# Editing a nanobody against a DUF2288 domain-containing protein

The target is a DUF2288 domain-containing protein from Pseudomonadota.

Target sequence: MTNPKEILRAKVNLETAQMQWREMQRYFASGAAIFVAPELDLVETAYQMSEDNAPLISQWMAAGQFGKVTDEQAQVWWDADAVLWAVVVSPWVLVQPAGDDN

Starting nanobody, numbered sequentially and not by an antibody scheme: QVQLVESGGGLVQAGDSLRLSCAASGRFFSLLTLGWFRQAPGKERERVASIGSFDGRTDYADSVKGRFTISRDNAKRTLYLQMNTLKPEDTAVYYCAAKDLRGDEYWGQGTQVTVSS

Predicted complex (target, then binder):
């Protein structure tokens, strides 16, 4: 028996995709791209953000784990032709480095 | 989108205290940088105080330092301005303002504060 929260997490998981950073420039240019640190679970982060969990979002932001993609980070990813995990929490797009997946 | 509504303004005497509130509607309040601005008749709008989204860092105009305190309650989606030791020169319309991560600005309609001597 599924509960509403498990349904929402499953939907976020299905909507999570790997994308090349160079294909995401419209989101970066509009300020809609949000960095999620590699140590966070992207699906759970997107779910909690979709629930507007203010205490947890504030904690992540204070720890530098969640925030606007900076010009400096965007350039690093552009030069590297980086592939990132991405998920939409409208109007935002959460992006996360792929970590140690080679 | 964010909508902001100020309350708590009024007529007070010099030396009195007053607390302004700004209720926010919409999502993602915790991501907003928030501030109070004021505009006296015949003058340009000026920043009074601001409070950051993630570290809670505050900044104040020199004219209000030590007398005014900005704070926020993310759970209640509310911004506050505690105004102590009010002076006639604090008389103005006070505006709540917000800026999101995209740089979009949102403004309230303002609340009148009048300080008589």
């Amino acid at each position: 028996m599924t509960n509403p929260k498990e349904i929402l997490r499953a939907k976020v998981n299905l909507e999570t995709a790997q994308m090349q950073w160079r294909e995401m420039q419209r989101y970066f240019a509009s300020g809609a791209a949000i960095f999620v640190a590699p140590e966070l679970d992207l699906v759970e982060t997107a779910y909690q953000m979709s629930e507007d969990n203010a205490p947890l979002i504030s904690q992540w932001m204070a720890a530098g784990q969640f925030g606007k993609v900076t010009d400096e980070q965007a350039q690093v990813w552009w030069d590297a032709d980086a592939v990132l995990w991405a998920v939409v929490v409208s109007p935002w797009v959460l992006v996360q480095p792929a970590g140690d997946d080679n | 989108q964010v909508q902001l509504v100020e309350s708590g303004g009024g007529l007070v005497q010099a030396g009195d205290s007053l607390r302004l509130s700004c209720a926010a509607s919409g999502r993602f309040f915790s991501l907003l940088t928030l501030g109070w601005f004021r505009q006296a008749p015949g003058k340009e709008r000026e920043r009074v105080a601001s409070i950051g989204s993630f570290d809670g860092r505050t900044d104040y105009a020199d004219s209000v330092k030590g007398r005014f305190t900005i704070s926020r309650d993310n759970a209640k989606r509310t911004l506050y301005l505690q105004m102590n030791t009010l002076k006639p020169e604090d008389t103005a319309v006070y505006y709540c303002a917000a800026k999101d991560l995209r740089g979009d600005e949102y403004w309230g309609q303002g609340t009148q504060v009048t300080v008589s001597s």

All structures and binding effects described here are computed, and it would take experiments to confirm them.

1. Ser53Tyr, in CDR2 of the nanobody, is expected to give a weaker binder than the starting design, which remains the baseline. Ser53 only grazes the target's Met61, and with tyrosine there the complex cannot be modelled reliably. A large ring may not fit at this edge of the interface.

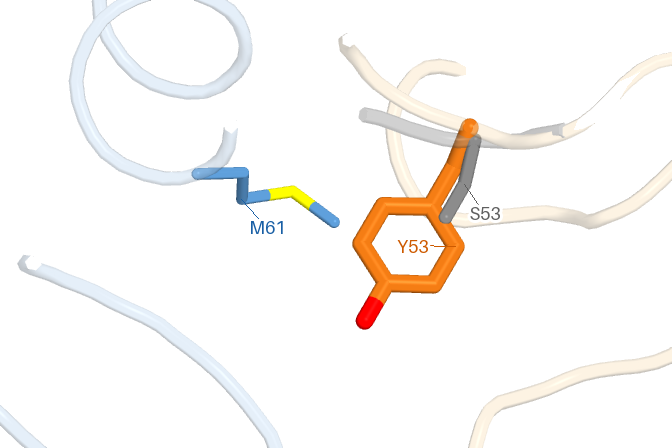
Ser53Tyr laid onto the baseline pose near target Met61, with the old side chain in gray, the new one in orange and the target residue in blue. In every panel, a dashed line is a polar contact in that particular model; only those that persist from model to model count as bonds in the text.

2. Leu31Ala, in CDR1, also lowers the predicted binding. Leu31 rests against the target's Met61 and Phe66, whereas the alanine variant has no dependable placement. A methyl group is probably too short to cover that hydrophobic patch.

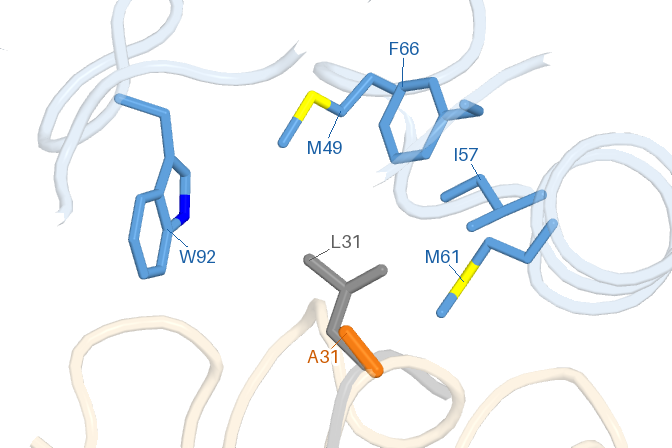
Leu31Ala superposed on the baseline pose, with target Met49, Ile57, Met61, Phe66 and Trp92.

3. With Ser30His in CDR1, the nanobody is expected to be a weaker binder. Its serine lightly brushes a target helix at Ala54, Ile57, Ser58 and Met61. The histidine variant finds no convincing pose, perhaps because an imidazole ring is hard to accommodate so close to the helix.

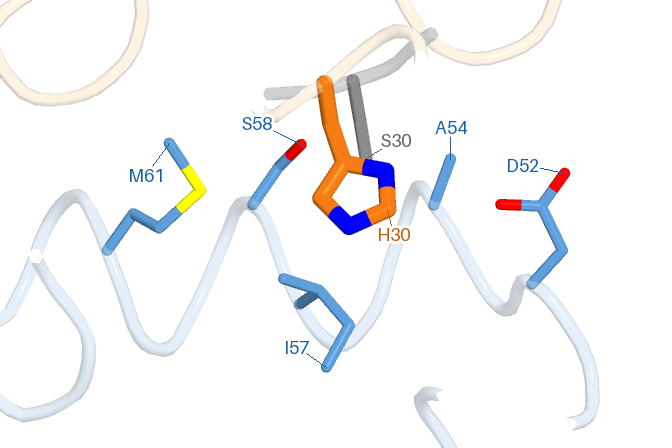
The binder's Ser30His beside target Asp52, Ala54, Ile57, Ser58 and Met61.

4. This step makes Phe28Arg in CDR1, and the prediction is a weaker binder. Phe28 lays its ring against the target's Met49 and Trp92 while its backbone hydrogen-bonds to Asp52. With arginine the binding mode becomes uncertain. The likely cost is putting a charge where a nonpolar ring meets nonpolar partners.

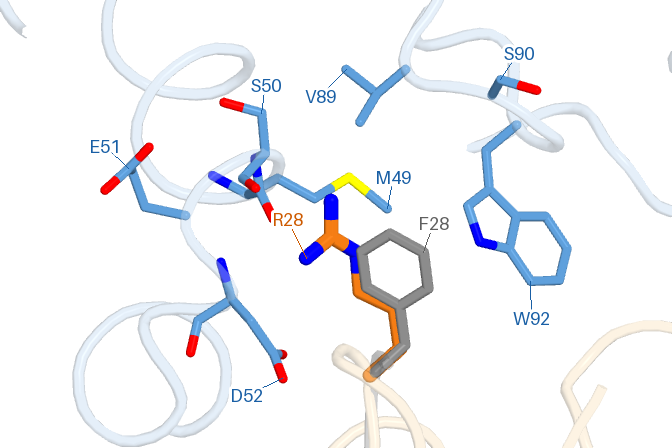
Phe28Arg placed on the baseline pose, with target residues including Met49, Asp52 and Trp92.

5. Ser30Asp, in CDR1, is expected to bind more weakly than the baseline. No trustworthy arrangement replaces the serine's light contact with the target helix. Aspartate is fairly small, so the trouble may be its charge, since a carboxylate is costly to strip of water near the target's Ile57 and Met61.

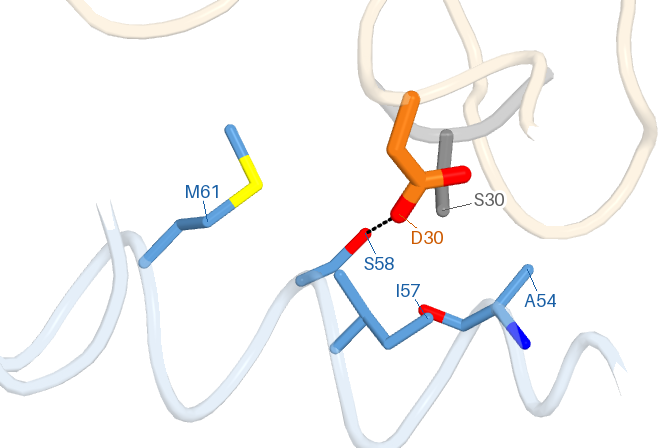
The binder's Ser30Asp with target Ala54, Ile57, Ser58 and Met61.

6. For Ser53Leu, in CDR2, a weaker binder is predicted. Leucine could in principle turn the serine's marginal contact with target Met61 into hydrophobic packing, but the variant cannot be placed with confidence. Together with the tyrosine result, this suggests that position 53 has little room for bulk.

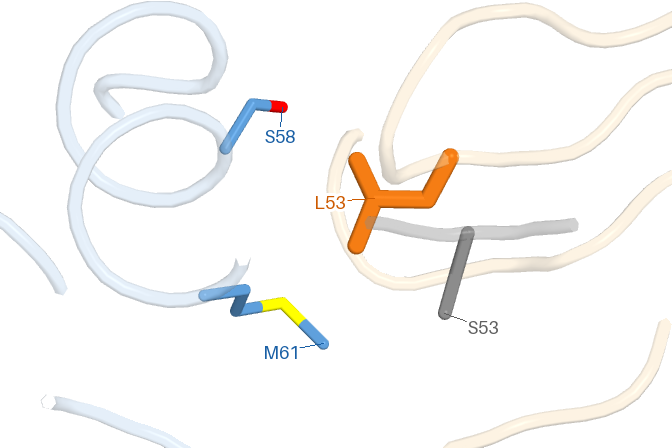
Ser53Leu near target Ser58 and Met61.

7. Arg27Tyr, in CDR1, is expected to make a weaker binder. Arg27 donates a hydrogen bond to the backbone of the target's Ser50, and the tyrosine variant has no well-defined pose. A rigid phenol may be unable to reproduce the reach and geometry of the flexible arginine.

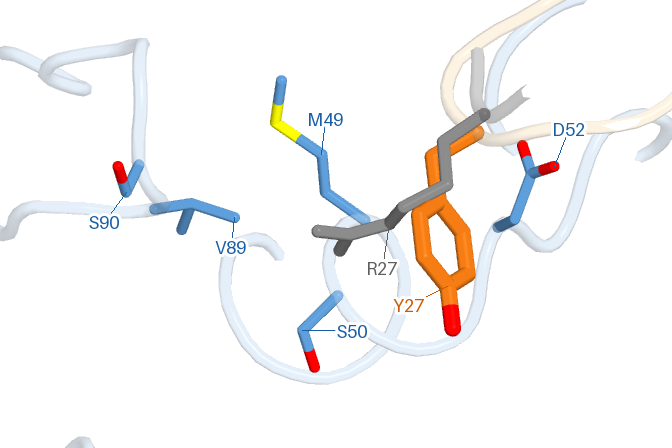
Arg27Tyr with target Met49, Ser50, Asp52, Val89 and Ser90.

8. Ser30Ile in CDR1 comes together with Leu101Tyr and Arg102Met in CDR3, and predicted binding is about unchanged, so the baseline stays. Ile30 packs against the target's Ala54, Ile57 and Met61, which serine only skims. Leu101 contacts the target's Ile34, Lys68 and Trp92 and makes a backbone hydrogen bond to Lys68. Tyr101 keeps Trp92 but otherwise shifts to the target's Ser30, Gly31, Ala32 and Pro91. Met102 makes no lasting contact, where Arg102 lies against target Gly31 and Trp92. The binder's Leu31 also leaves target Phe66, and framework Asn74 loses its hydrogen bond to target Ser58. Gains and losses appear to cancel, though the edits cannot be judged separately.

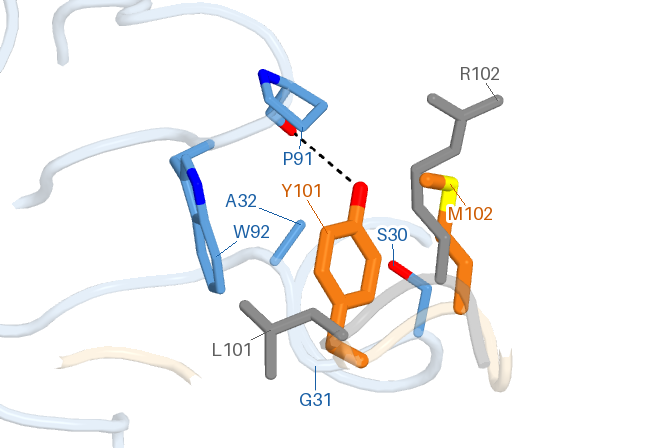
Leu101Tyr and Arg102Met, with the old binder laid onto the new pose, near target Ser30, Gly31, Ala32, Pro91 and Trp92.

9. Combining Phe29Asn and Ser30Leu in CDR1 with Arg102Gln in CDR3 is expected to yield a weaker binder. In the baseline, Phe29 just reaches the target's Asp52, the binder's Ser30 skims the helix, and Arg102 packs against target Gly31 and Trp92. The variant gives no reliable complex. Losing Phe29 might unsettle the loop itself, but any of the three edits could be responsible.

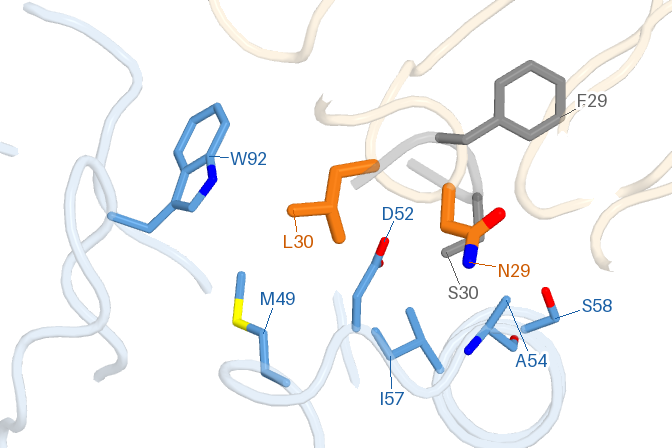
Ser30Leu and Phe29Asn overlaid on the baseline pose, with target Met49, Asp52, Ala54, Ile57, Ser58 and Trp92.

10. Leu101Trp, in CDR3, is expected to give a stronger binder and becomes the baseline. Tryptophan keeps the leucine's contacts with the target's Ile34, Lys68 and Trp92 and extends to Met61 and Gly67. The backbone hydrogen bond to Lys68 disappears, but the wider hydrophobic coverage of the indole seems to outweigh that loss.

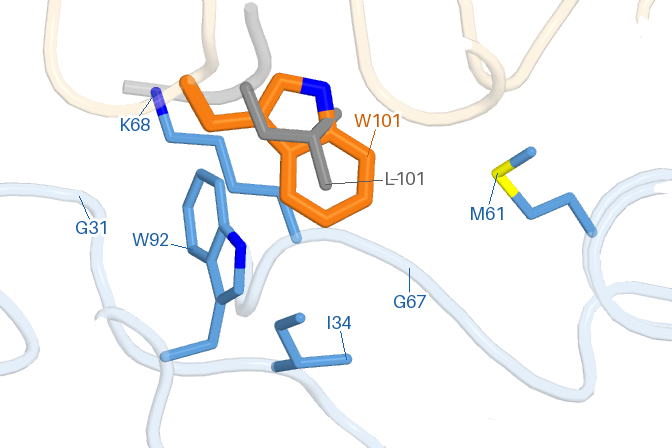
Leu101Trp among target Gly31, Ile34, Met61, Gly67, Lys68 and Trp92.

11. Adding Phe28Tyr in CDR1 to this baseline is expected to produce a much weaker binder. Phe28 sits against the target's Met49 and Trp92 with its backbone bonded to Asp52, while the tyrosine variant cannot be positioned reliably. Only a hydroxyl has been added, and the contacts do not explain so large an effect.

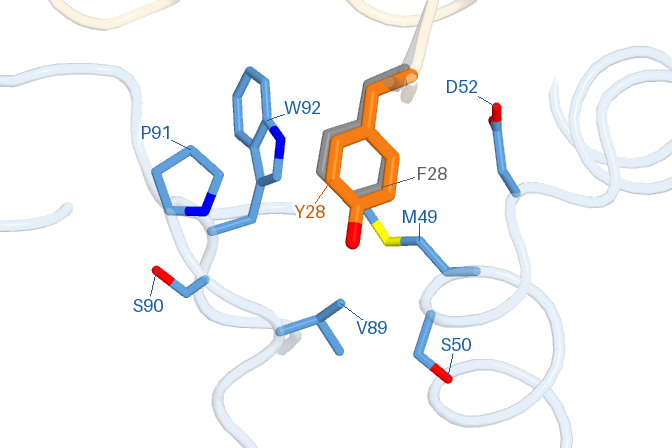
Phe28Tyr with nearby target residues, including Met49, Asp52, Pro91 and Trp92.

12. This step joins Phe28Tyr in CDR1, Phe54Gln in CDR2 and Trp101Phe in CDR3. The result is expected to be a much stronger binder, and all three edits enter the baseline. Phe101 touches the same target residues as tryptophan (Ile34, Met61, Gly67, Lys68 and Trp92) and recovers the backbone hydrogen bond to Lys68. Gln54 packs against target Met61, which Phe54 only grazes in the previous baseline. Tyr28 keeps the contacts of Phe28, so its penalty in step 11 evidently depends on the surrounding sequence. Elsewhere, the binder's Ser30 gains hydrogen bonds to the target's Ala54 backbone and Ser58, and framework Arg77 gains one to the target's Asp52 backbone. Some packing is given up: binder Leu31 with target Met61, Asp100 with Trp92, and Arg102 with Ala32. The nanobody appears to settle into a better hydrogen-bonded position, although this step alone cannot credit any one edit.

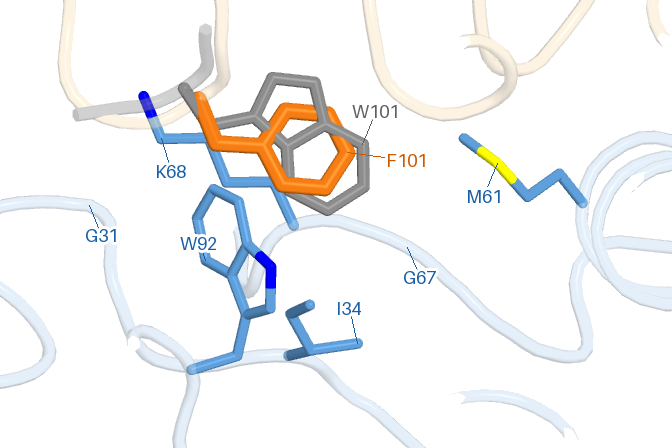
Trp101Phe among target Gly31, Ile34, Met61, Gly67, Lys68 and Trp92.

13. Phe101Trp, made alone in CDR3, is predicted to weaken binding greatly, so Phe101 stays. The tryptophan keeps target Trp92 but leaves the rest of the phenylalanine's site, including the Lys68 hydrogen bond, for the target's Ser30 and Pro91. The binder's own Ser30 loses both hydrogen bonds to the helix and its packing against Ile57. New contacts from binder Leu31 to target Ile34 and Met61, and from Gln54 to target Gly67, do not make up for this. The comparison isolates position 101 and suggests that, alongside Tyr28 and Gln54, the smaller ring lets CDR1 and CDR3 seat well together.

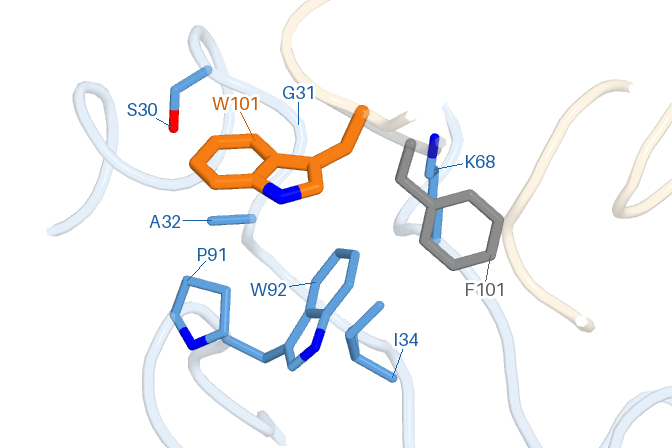
Phe101Trp with target Ser30, Gly31, Ala32, Ile34, Lys68, Pro91 and Trp92.

14. With Thr33Asp in CDR1, the nanobody is expected to be a stronger binder, and the edit is carried forward. Neither threonine nor aspartate makes a persistent contact with the target. The binder's Gln54 stops packing against target Met61, and in this model it hydrogen-bonds to the backbone of Met61 and Phe66. The contacts offer no clear reason for the gain, which could come indirectly from loop shape or overall charge.

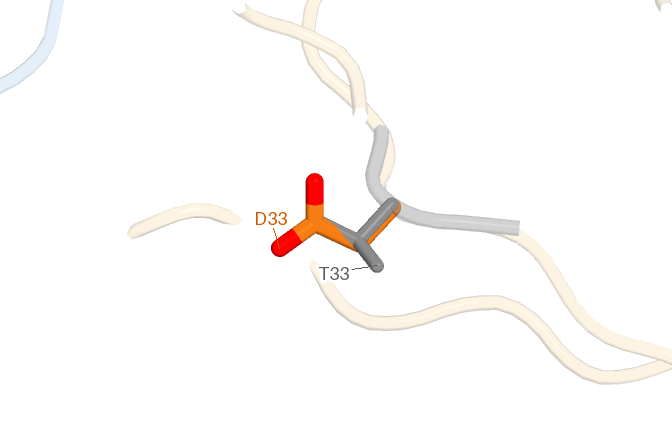
Thr33Asp, with no target residue close enough to be drawn.

15. Leu31Arg, in CDR1, is expected to give a much weaker binder. In the current baseline Leu31 nestles against the target's Met61 and Trp92, and the arginine variant has no credible pose. Since both shortening this side chain and giving it a charge are unfavorable, the site probably needs a nonpolar group of about leucine's size.

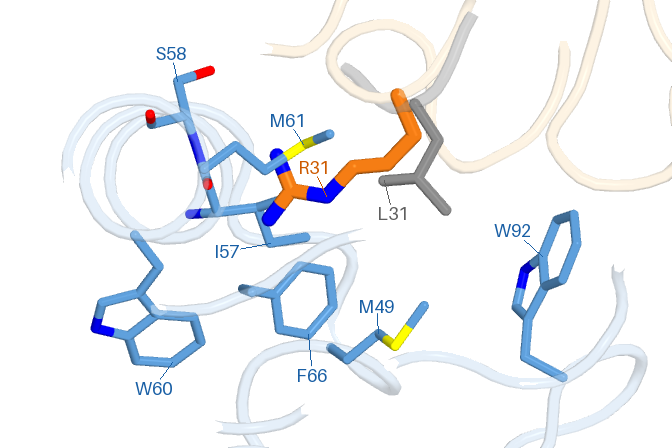
Leu31Arg set on the baseline pose, with target residues including Ile57, Trp60, Met61, Phe66 and Trp92.

16. Ser53Ala, in CDR2, leaves the expected binding essentially unchanged, and the baseline keeps serine. Either residue makes only glancing contact with the target's Met61. The hydroxyl therefore seems dispensable, and the earlier tyrosine and leucine results point to small size as what matters here.

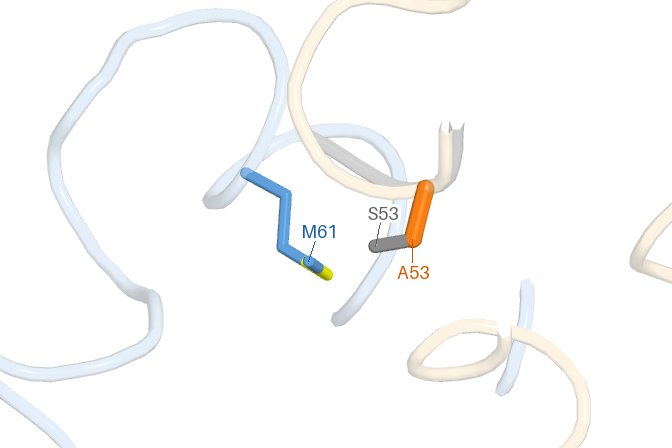
Ser53Ala beside target Met61.

17. Phe101Trp in CDR3, now with Asp33 present, is expected to make a weaker binder and is not kept. This time the indole stays on the target's Ile34, Met61, Gly67, Lys68 and Trp92, but its backbone hydrogen bond to Lys68 is missing. The binder's Gln54 gains a hydrogen bond to the Lys68 backbone, while the binder's Ser30 loses its bond to target Ala54 and its packing against Ile57. As in step 13, the larger ring seems to disturb the way CDR1 meets the helix.

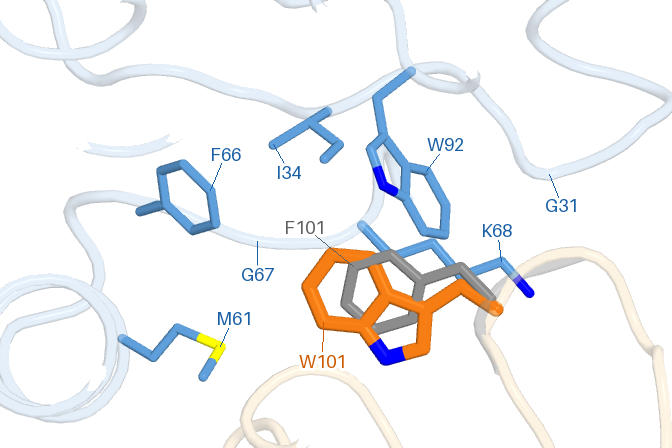
Phe101Trp with target Gly31, Ile34, Met61, Phe66, Gly67, Lys68 and Trp92.

The best design is the baseline from step 14, which differs from the start by Phe28Tyr, Thr33Asp, Phe54Gln and Leu101Phe. It is expected to be a much stronger binder than the starting nanobody, and its interface is modelled with confidence.

Final sequence: QVQLVESGGGLVQAGDSLRLSCAASGRYFSLLDLGWFRQAPGKERERVASIGSQDGRTDYADSVKGRFTISRDNAKRTLYLQMNTLKPEDTAVYYCAAKDFRGDEYWGQGTQVTVSS

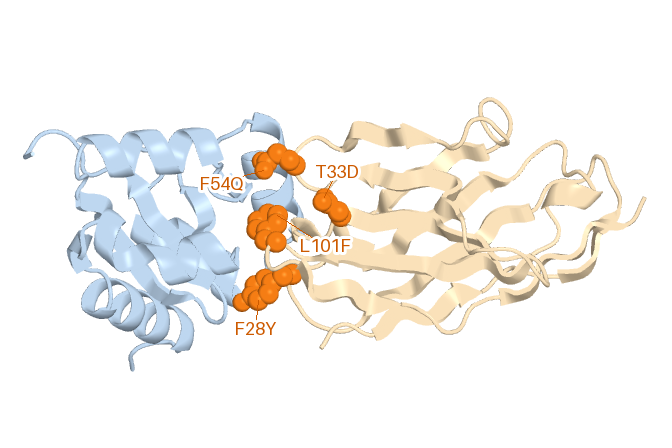
The whole final complex, with the target in pale blue, the binder in pale orange and the side chains that differ from the start as orange spheres.

The predictions favor a binder that covers the target's hydrophobic surface around Ile34, Met49, Met61 and Trp92, using an aromatic ring at position 28, leucine at 31 and phenylalanine at 101. Phe101 combines the broad packing of tryptophan with the backbone hydrogen bond to target Lys68 that leucine makes. These positions appear to be coupled, since Tyr28 is accommodated alongside Gln54 and Phe101 but strongly disfavored alongside Phe54 and Trp101.

Around this core, the models favor polar side chains that fasten the edges. The binder's Arg27 bonds to the target's Ser50 backbone, its Ser30 and Asn74 bond to the helix carrying Ser58, its Gln54 reaches the backbone of Met61 and Phe66, and its Arg77 forms a salt bridge with Asp52. Arg102 adds packing against target Gly31 and Trp92, and Asp33 is favored without any steady contact.

The predictions argue against arginine at binder positions 28 and 31, alanine at 31, tyrosine at 27, histidine or aspartate at 30, and tryptophan at 101 once Tyr28 and Gln54 are in place. At position 53 they favor a side chain as small as serine or alanine.